Fitting a nanobody to a SiaC family protein

A loop phenylalanine that offers both its ring and its backbone is the most distinctive residue of this site on the target, a SiaC family regulatory phosphoprotein domain-containing protein from Alphaproteobacteria. Beside it, helices present a greasy patch bordered by charged side chains. The binder is a nanobody of 124 residues, numbered sequentially and not by an antibody scheme. Every structure and verdict here comes from computed predictions, with no affinity measured.

Target sequence: MTNLNIVATSRTPKITFKTKAGTLLIEGESYPEDVTGFYDPVFAAVNDYLKSPDAKLDVDIKLIYFNSSSARALMELLDMMDAAGAEGARVSIRWYCDGDDDITREFAEDISADIEHISIDIFELTRDD

Starting nanobody: DVQLVESGGGLVQPGGSLRLSCAYSGSALFIISMDWYRQAPGKERELVAGISIEGGRGADSTNYADSVKGRFTISRDSAKNTVYLQMNSLKPEDTAVYYCNADVLGRSGDENYWGQGTQVTVSS

Predicted complex (target, then binder):
């Protein structure tokens, strides 16, 4: 399985997918001009990884800004992970939100309430903590 | 499911002010936008002001019809569920039923909802 490394831009987050470690980091700002073109490689890599027997994936989401099209992409990614969880994959998500970012917190909480087979824990985004 | 409830309408004299509220309630995963429309008697419903909602530290995007720029201000509570339309320097031509409209991200895709409307009447 191939690692996926996408360098952040002013409009797109950094993606660091280390398949040997079983870690995925999504970090930065997300308002790509072509949301499908940006996220489809991420969906493909994660889907491939989670087909492995006994797959385990630890995900960190540290988005300081995202638009509605990125919200749709994130929901699709998390639904894919939840479906893989139903087939035995072990996915744990840590979603970091600013303390005063009620929109992101409520979005993550609503998704967490609807998922069945993976876990989402929500943390406050801090400078170094 | 989703409910939008407008309030704050009423009768006001020309030059006066009103503040409309639109409260969203329901099970949507993400509110994409909330907009104010209005419909005067015999006229088509028209967009008045809109706000696009974003996650994180970014500022929301706002837009206004030319006829209300400088007089009306759309804003939202820091919580995601209520949007306001501050209407200043009201004119008789602002008389209309004002409707809230929301685009939301639901589990099965994008959904659109309308409130029932609130009457604004500007007359002496």
């Amino acid at each position: 399985m191939t690692n996926l490394n996408i360098v952040a831009t002013s409009r797109t987050p950094k993606i660091t997918f280390k398949t040997k470690a079983g870690t995925l980091l999504i970090e930065g700002e997300s308002y790509p001009e072509d949301v499908t073109g940006f996220y489809d490689p991420v969906f493909a890599a994660v889907n491939d990884y989670l087909k492995s027997p006994d797959a385990k994936l630890d995900v960190d989401i540290k988005l300081i800004y995202f638009n509605s099209s990125s919200a749709r992409a994130l929901m699709e990614l998390l639904d894919m992970m939840d479906a893989a969880g139903a087939e035995g994959a072990r996915v744990s998500i840590r979603w970091y939100c600013d303390g005063d970012d009620d929109i992101t917190r409520e979005f993550a909480e609503d998704i967490s309430a609807d998922i069945e087979h993976i876990s989402i824990d929500i943390f406050e985004l801090t400078r170094d903590d | 499911d989703v409910q939008l409830v407008e309030s704050g309408g009423g009768l006001v004299q020309p030059g006066g002010s009103l503040r409309l509220s639109c409260a969203y309630s329901g099970s949507a995963l993400f509110i994409i936008s909330m907009d104010w429309y209005r419909q005067a008697p015999g006229k088509e419903r028209e967009l008045v002001a809109g706000i696009s909602i974003e996650g994180g530290r970014g500022a929301d995007s706002t837009n206004y019809a030319d006829s209300v720029k400088g007089r009306f201000t759309i804003s939202r509570d820091s919580a995601k569920n209520t949007v306001y339309l501050q209407m200043n320097s009201l004119k008789p031509e602002d008389t209309a039923v004002y409707y809230c409209n929301a685009d939301v991200l639901g589990r099965s895709g994008d959904e659109n909802y309308w409130g029932q409307g609130t009457q604004v009447t500007v007359s002496s």

That phenylalanine is the target's Phe66. In the starting model, CDR1 sets Phe30 against it and the target's Ala71, Ile103 and Phe107. CDR2 runs along the target's loop from Ile64 to Phe66, while CDR3 reaches across to its Arg72, Met75, Asp79 and Asp114. Each mutant is made from the template, meaning the best design so far, and compared with it.

G55W+G56L, in CDR2, comes out behind in the prediction. In the template, Gly55 forms a backbone-to-backbone hydrogen bond with the target's Phe66, and the Gly56 backbone bonds to the target's Asp101 and Thr104. The mutant cannot be placed reliably. Large side chains probably obstruct such a close approach, though the blame cannot be divided between them.

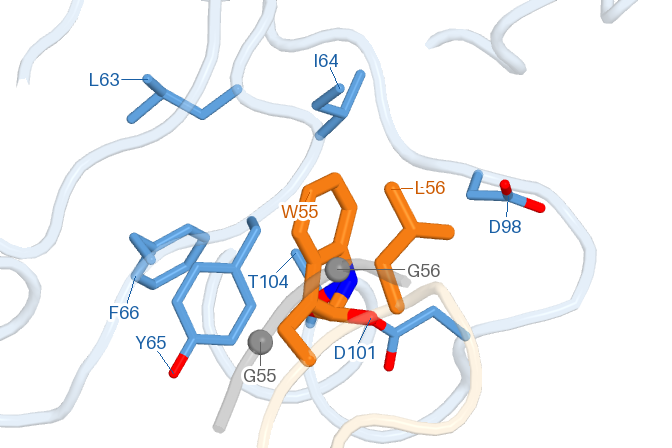
G55W+G56L near target Phe66, Asp101 and Thr104, with old side chains gray, new ones orange and target residues blue. These views use one predicted model apiece and draw its polar contacts as dashes; a bond that most other predictions lack is treated as absent in the text.

R57N is predicted to be harmless. Asn57 keeps the backbone hydrogen bond that Arg57 makes with the target's Ile64, as expected of a bond that needs no particular side chain. It also rests against the target's Asp98 and hydrogen bonds to it, but this brings no net gain, and the template stays.

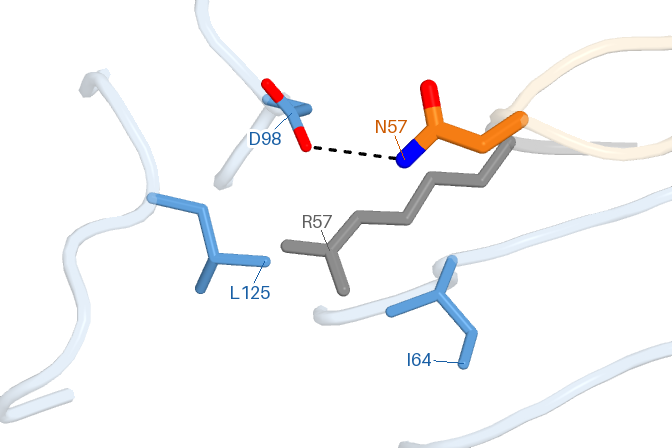
R57N beside target Ile64 and Asp98.

With E54G, the mutant comes out ahead in the prediction. Glu54 lies against the target's Tyr65 and hydrogen bonds to it, whereas Gly54 only grazes Tyr65, Phe66 and Ile103. The binder's Leu29 also loses the target's Ile111. These contacts do not explain the gain. Perhaps glycine lets CDR2 bend more easily, or it helps to shed a negative charge near an acidic surface. This mutant becomes the template.

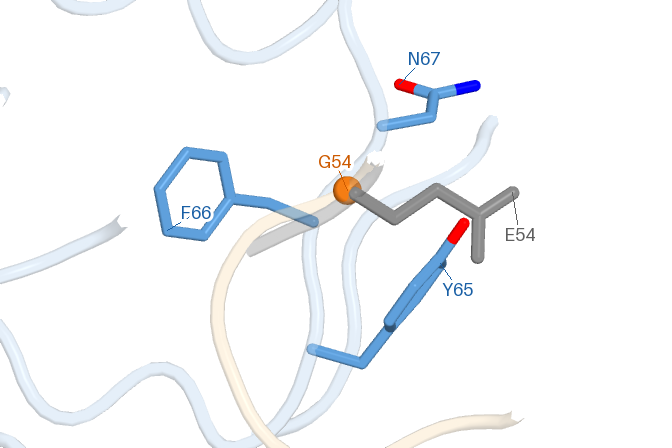
E54G next to target Tyr65, Phe66 and Asn67.

R107N, in CDR3, is predicted to be very harmful. Arg107 forms salt bridges with the target's Asp79 and Asp114, and with asparagine there, no dependable complex emerges. Since this is a lone edit, the loss belongs to this position. Asparagine is short and neutral, and presumably lacks both the reach and the charge to engage the two carboxylates.

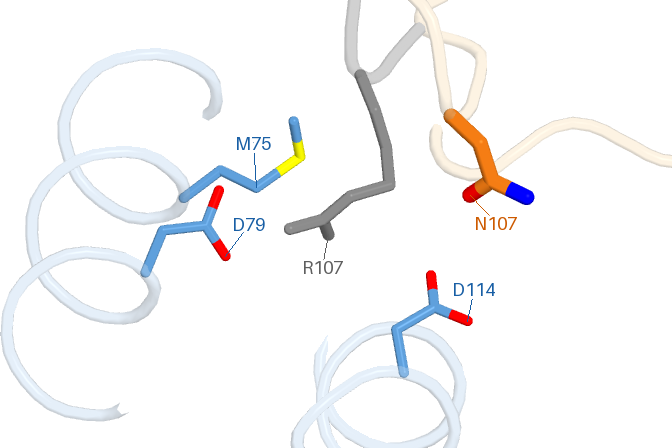
R107N facing target Met75, Asp79 and Asp114.

L29N+F30T falls far behind in the prediction. In the template's CDR1, Leu29 leans on the target's Asp110, and Phe30 nestles among its Phe66, Ser68, Ala71, Ile103 and Phe107. The mutant's placement is uncertain. Small polar side chains would leave this largely hydrophobic patch poorly covered. The lost ring is the likelier cause, but the pair does not isolate it.

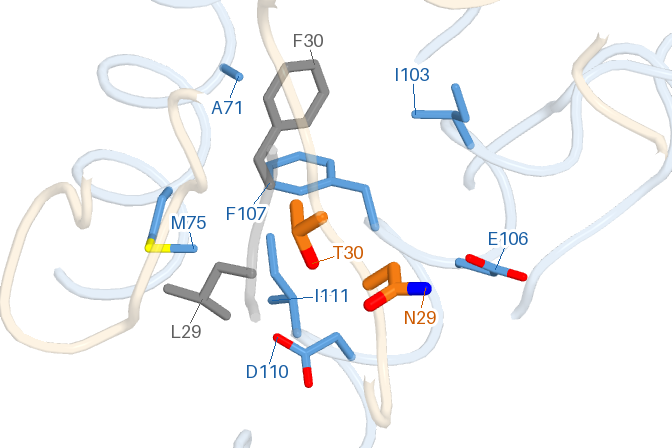
L29N+F30T by target Ala71, Ile103, Phe107 and Asp110.

G58P+G106A is predicted to be harmful. In CDR2, Gly58 brushes the target's Tyr65, while Pro58 has no lasting contact. In CDR3, position 106 just skims the target's Met75 as either residue. Elsewhere, the binder's Arg57 trades the salt bridge it now makes with the target's Asp98 for one with Glu29, and the binder's Leu29 and Ala59 gain contact with the target's Phe107 and Tyr65, respectively. The contacts give no clear cause, though replacing glycines may restrict useful loop shapes.

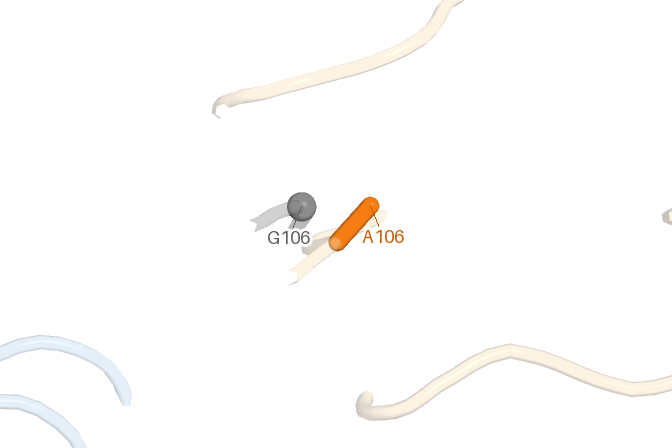
G106A, with no target residue close enough to be drawn.

For G54V+L105D, the prediction puts the mutant far behind, with no trustworthy pose. Gly54 makes only glancing contacts in the template, but Leu105 of CDR3 lies against the target's Ala71, Arg72, Met75 and Phe107. Aspartate would bring a charge into mostly nonpolar surroundings, a cost that the nearby arginine may not repay. Valine could also undo whatever glycine contributes at position 54.

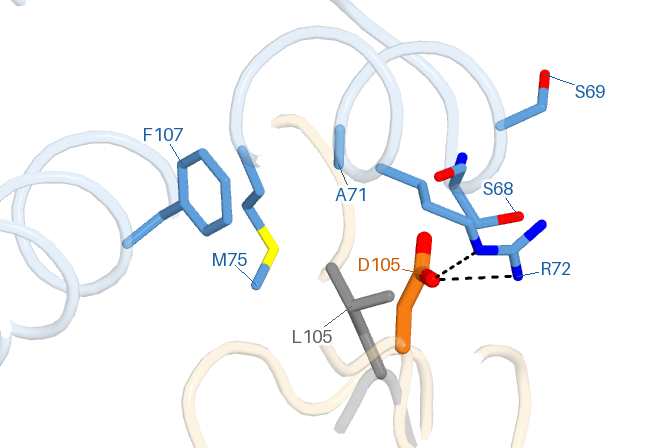
L105D among target Ala71, Arg72, Met75 and Phe107.

A28Y+S52A is predicted to be helpful. In CDR1, Ala28 hardly reaches the target's Asp110, whereas the longer Tyr28 hydrogen bonds to the target's Glu106. Position 52 in CDR2 has no persistent contact before or after. The target's Phe107 gains the binder's Leu29 as a neighbour and loses Leu105. The new hydrogen bond is the visible candidate for the gain, although Ala52 could act through the shape of its loop. Both edits enter the template.

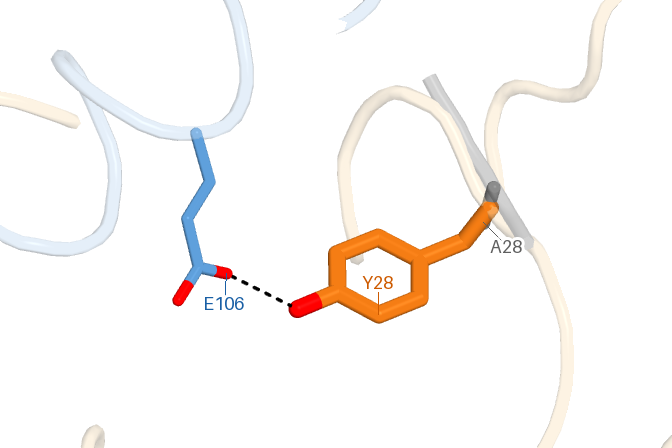
A28Y beside target Glu106.

G55E+R57Y lands far behind in the prediction. The template's Gly55 and Arg57 pair with the backbone of the target's Phe66 and Ile64, and Arg57 also bridges to its Asp98. The mutant has no reliable docking arrangement. Glutamate may crowd the backbone pairing, and together the edits make CDR2 more negative beside an acidic loop.

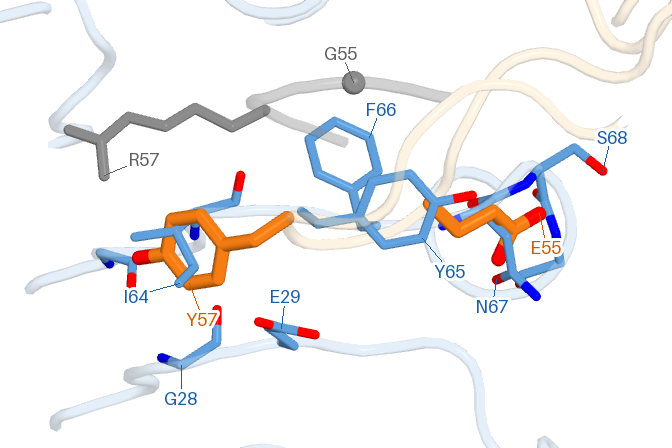
G55E+R57Y laid onto the earlier design's pose, near target Ile64, Tyr65 and Phe66.

G55R+R57I is predicted to be strongly harmful. The same template bonds to the target's Phe66, Ile64 and Asp98 are at stake, and again the model cannot settle on a complex. Tryptophan, glutamate and arginine at position 55 have all appeared in losing mutants, which suggests a lack of room whatever the charge. Each came with a second edit, however.

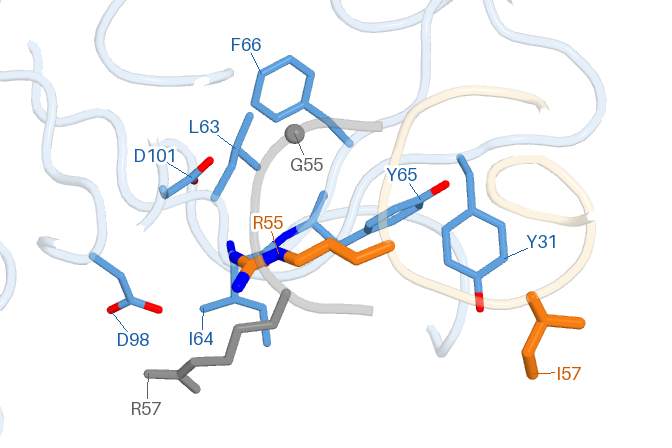
G55R+R57I laid onto the earlier design's pose, near target Ile64, Phe66 and Asp98.

R57I+D103L comes out ahead in the prediction. Ile57 gives up arginine's bonds to the target's Ile64 and Asp98, and instead lies against its Asp98, Asp100 and Asp101. Position 103 in CDR3 has no stable contact as either residue, yet that loop fits more closely: Leu105 regains the target's Phe107, and Arg107 now rests on the target's Met75. Isoleucine is no obvious partner for aspartates, so the gain may lie in shape, or in Leu103 reorganizing CDR3 and removing a negative charge. Both edits join the template. That Ile57 is tolerated here also points to Arg55 as the trouble in the previous mutant.

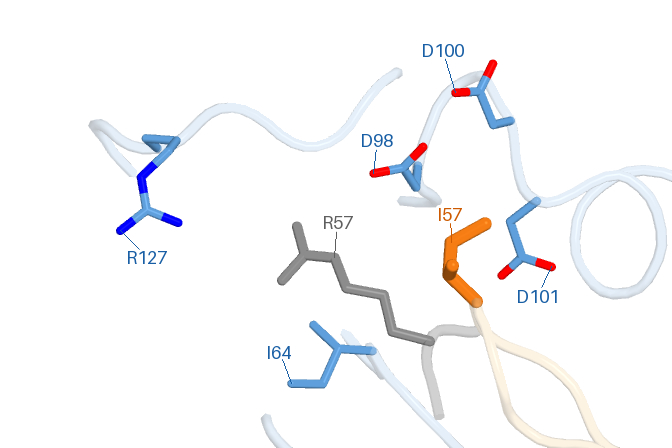
R57I against target Asp98, Asp100 and Asp101.

The prediction for G56V+I57F is far behind the template. Gly56 supplies backbone hydrogen bonds to the target's Asp101 and Thr104, with Ile57 against the adjoining aspartates, and no convincing pose survives their replacement. Branched valine may not fit where glycine does, and the aromatic ring could add to the crowding.

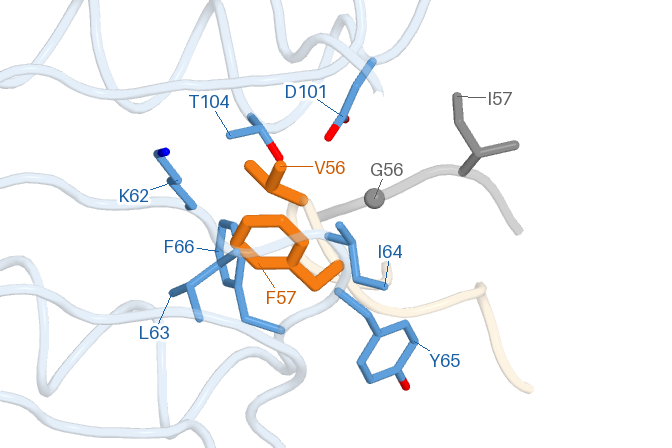
G56V+I57F laid onto the earlier design's pose, near target Ile64, Asp101 and Thr104.

G109S, in CDR3, leaves the prediction essentially level. Gly109 has no regular partner on the target, and Ser109 only brushes its Arg72. The binder's Leu29 picks up the target's Ile111 without evident benefit. This peripheral position seems to have room for a small polar group, and the template is unchanged.

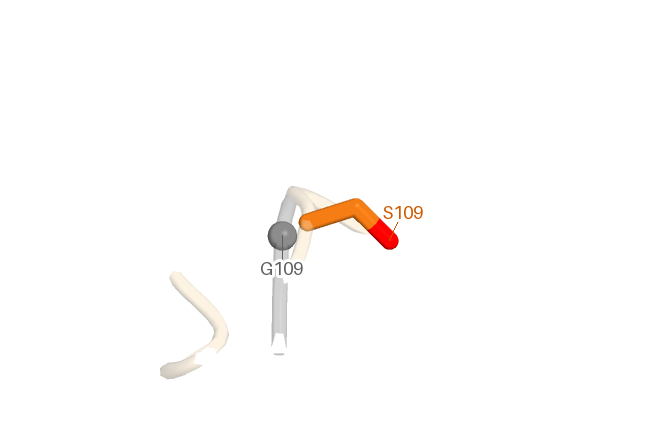
G109S, with no target residue near enough to appear.

I57F+R107G is predicted to be severely harmful. Phe57 leaves the aspartates that Ile57 touches and meets the target's Arg11 and Glu33, which suggests a shifted binding mode. Gly107 keeps only faint contacts, losing arginine's salt bridges to the target's Asp79 and Asp114. The binder's Leu29, Ala59 and Leu105 also lose contacts. Given R107N, the missing arginine could account for this alone, so the share due to Phe57 is unknown.

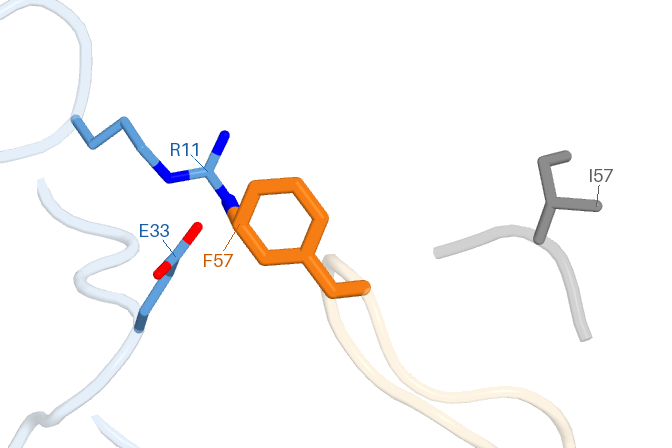
I57F near target Arg11 and Glu33, with the old binder laid onto the new pose.

F30Y is harmless in the prediction, but offers no advantage. Tyr30 sits among the same target residues as Phe30, namely Phe66, Ser68, Ala71, Ile103 and Phe107, and the binder's Leu29 gains the target's Ile111. The six-membered ring appears to do the work, with the hydroxyl merely accommodated. The template keeps phenylalanine.

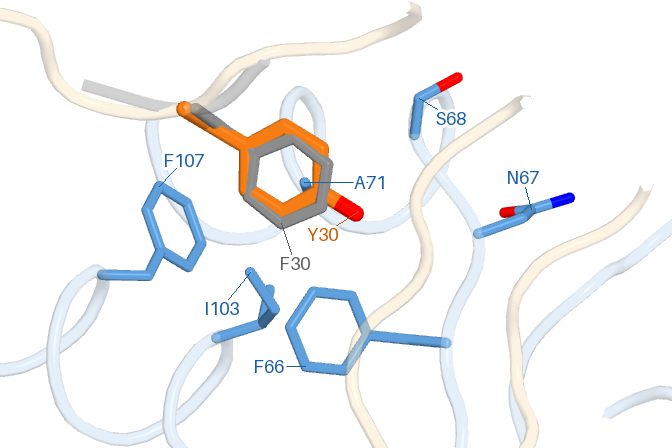
F30Y among target Phe66, Ser68, Ala71, Ile103 and Phe107.

I53V+R107V comes out behind in the prediction. In CDR2, Ile53 presses against the target's Ile103, which the shorter Val53 scarcely reaches. Val107 loses the salt bridges and the contact with the target's Met75, only grazing its Asp114, and the binder's Leu105 slips off the target's Phe107. Both shortenings plausibly loosen the fit. The contacts do not show why this setback is milder than the others involving Arg107.

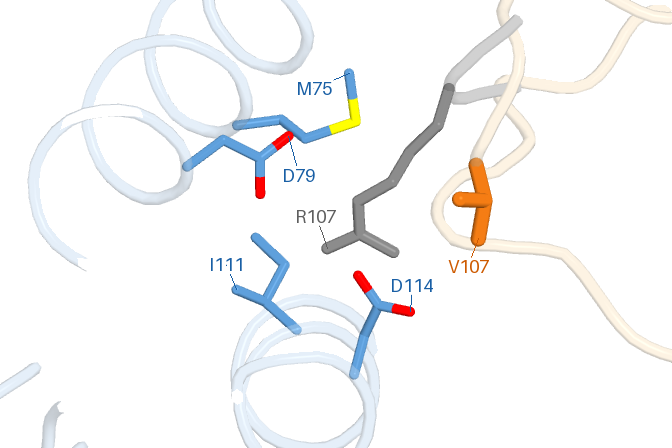
R107V opposite target Met75, Asp79 and Asp114.

F30H+D110N is predicted to do great harm. His30 keeps the target's Ala71 and Phe107 but loses its Phe66, Ser68 and Ile103. In CDR3, the salt bridge from the binder's Asp110 to the target's Arg72 becomes a neutral hydrogen bond from Asn110. A smaller, more polar ring probably fills the patch less well than phenylalanine or tyrosine, though the lost charge pair may matter too.

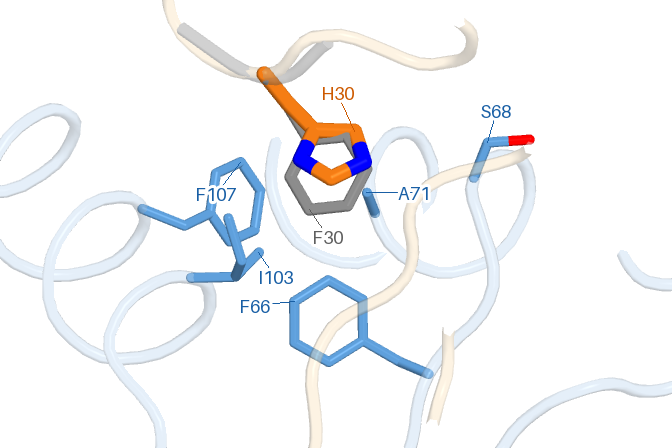
F30H by target Phe66, Ala71, Ile103 and Phe107.

G56N drops far behind in the prediction. The template's Gly56 bonds through its backbone to the target's Asp101 and Thr104, and the mutant yields no credible pose. This edit isolates the position. Alongside the losing mutants containing leucine and valine, it suggests that the spot needs glycine's small size or backbone freedom, whatever the polarity of the replacement.

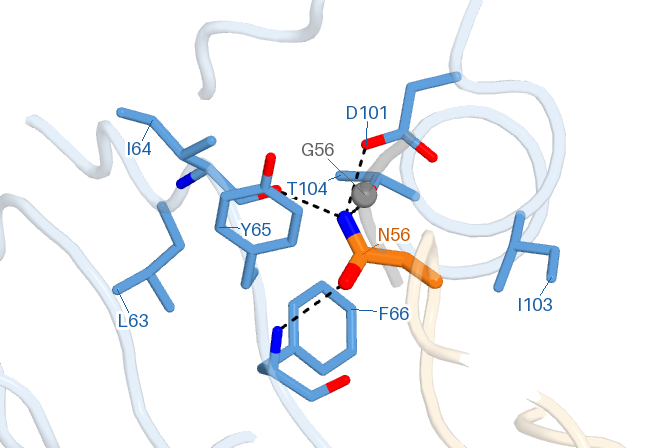
G56N near target Phe66, Asp101 and Thr104.

The best design overall is the R57I+D103L mutant, which carries A28Y+S52A+E54G+R57I+D103L relative to the start. It comes out far ahead of the starting nanobody in the prediction, and its interface is modelled with confidence.

Final nanobody: DVQLVESGGGLVQPGGSLRLSCAYSGSYLFIISMDWYRQAPGKERELVAGIAIGGGIGADSTNYADSVKGRFTISRDSAKNTVYLQMNSLKPEDTAVYYCNALVLGRSGDENYWGQGTQVTVSS

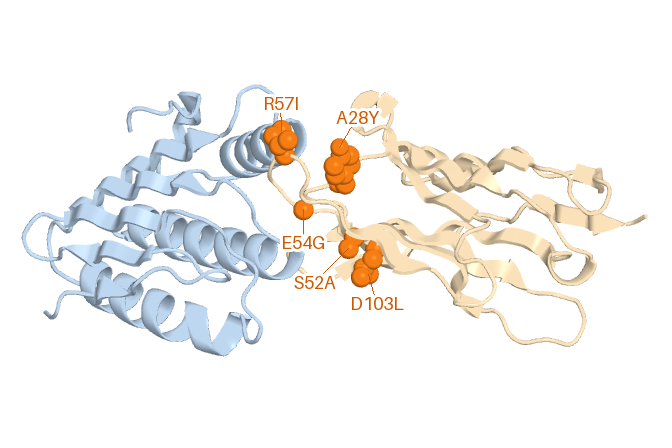
The whole final complex, with the target pale blue, the binder pale orange and side chains that differ from the start as orange spheres.

For this target, the predictions favor a hydrophobic centre held between a close-fitting CDR2 and a charged CDR3. Binder position 30 wants phenylalanine or tyrosine against the target's Phe66, Ala71, Ile103 and Phe107, with Ile53 and Leu105 covering the surface on either side. Glycines at 55 and 56 let the binder's backbone bond to the target's Phe66, Asp101 and Thr104. Position 107 wants the long, positive arginine for the target's Asp79 and Asp114, and the binder's Asp110 complements the target's Arg72. The evidence for Gly56 and Arg107 is the firmest, since single edits isolate them.

Around that core, the predictions favor glycine over glutamate at binder position 54. They also favor Tyr28, which reaches the target's Glu106, together with Ala52, and Ile57 together with Leu103. They argue against adding side chains at 55 or 56, shortening or neutralizing Arg107, and putting small polar or charged residues at 30 or 105. Aromatic rings at 57 appear only in losing pairs and are best treated with caution.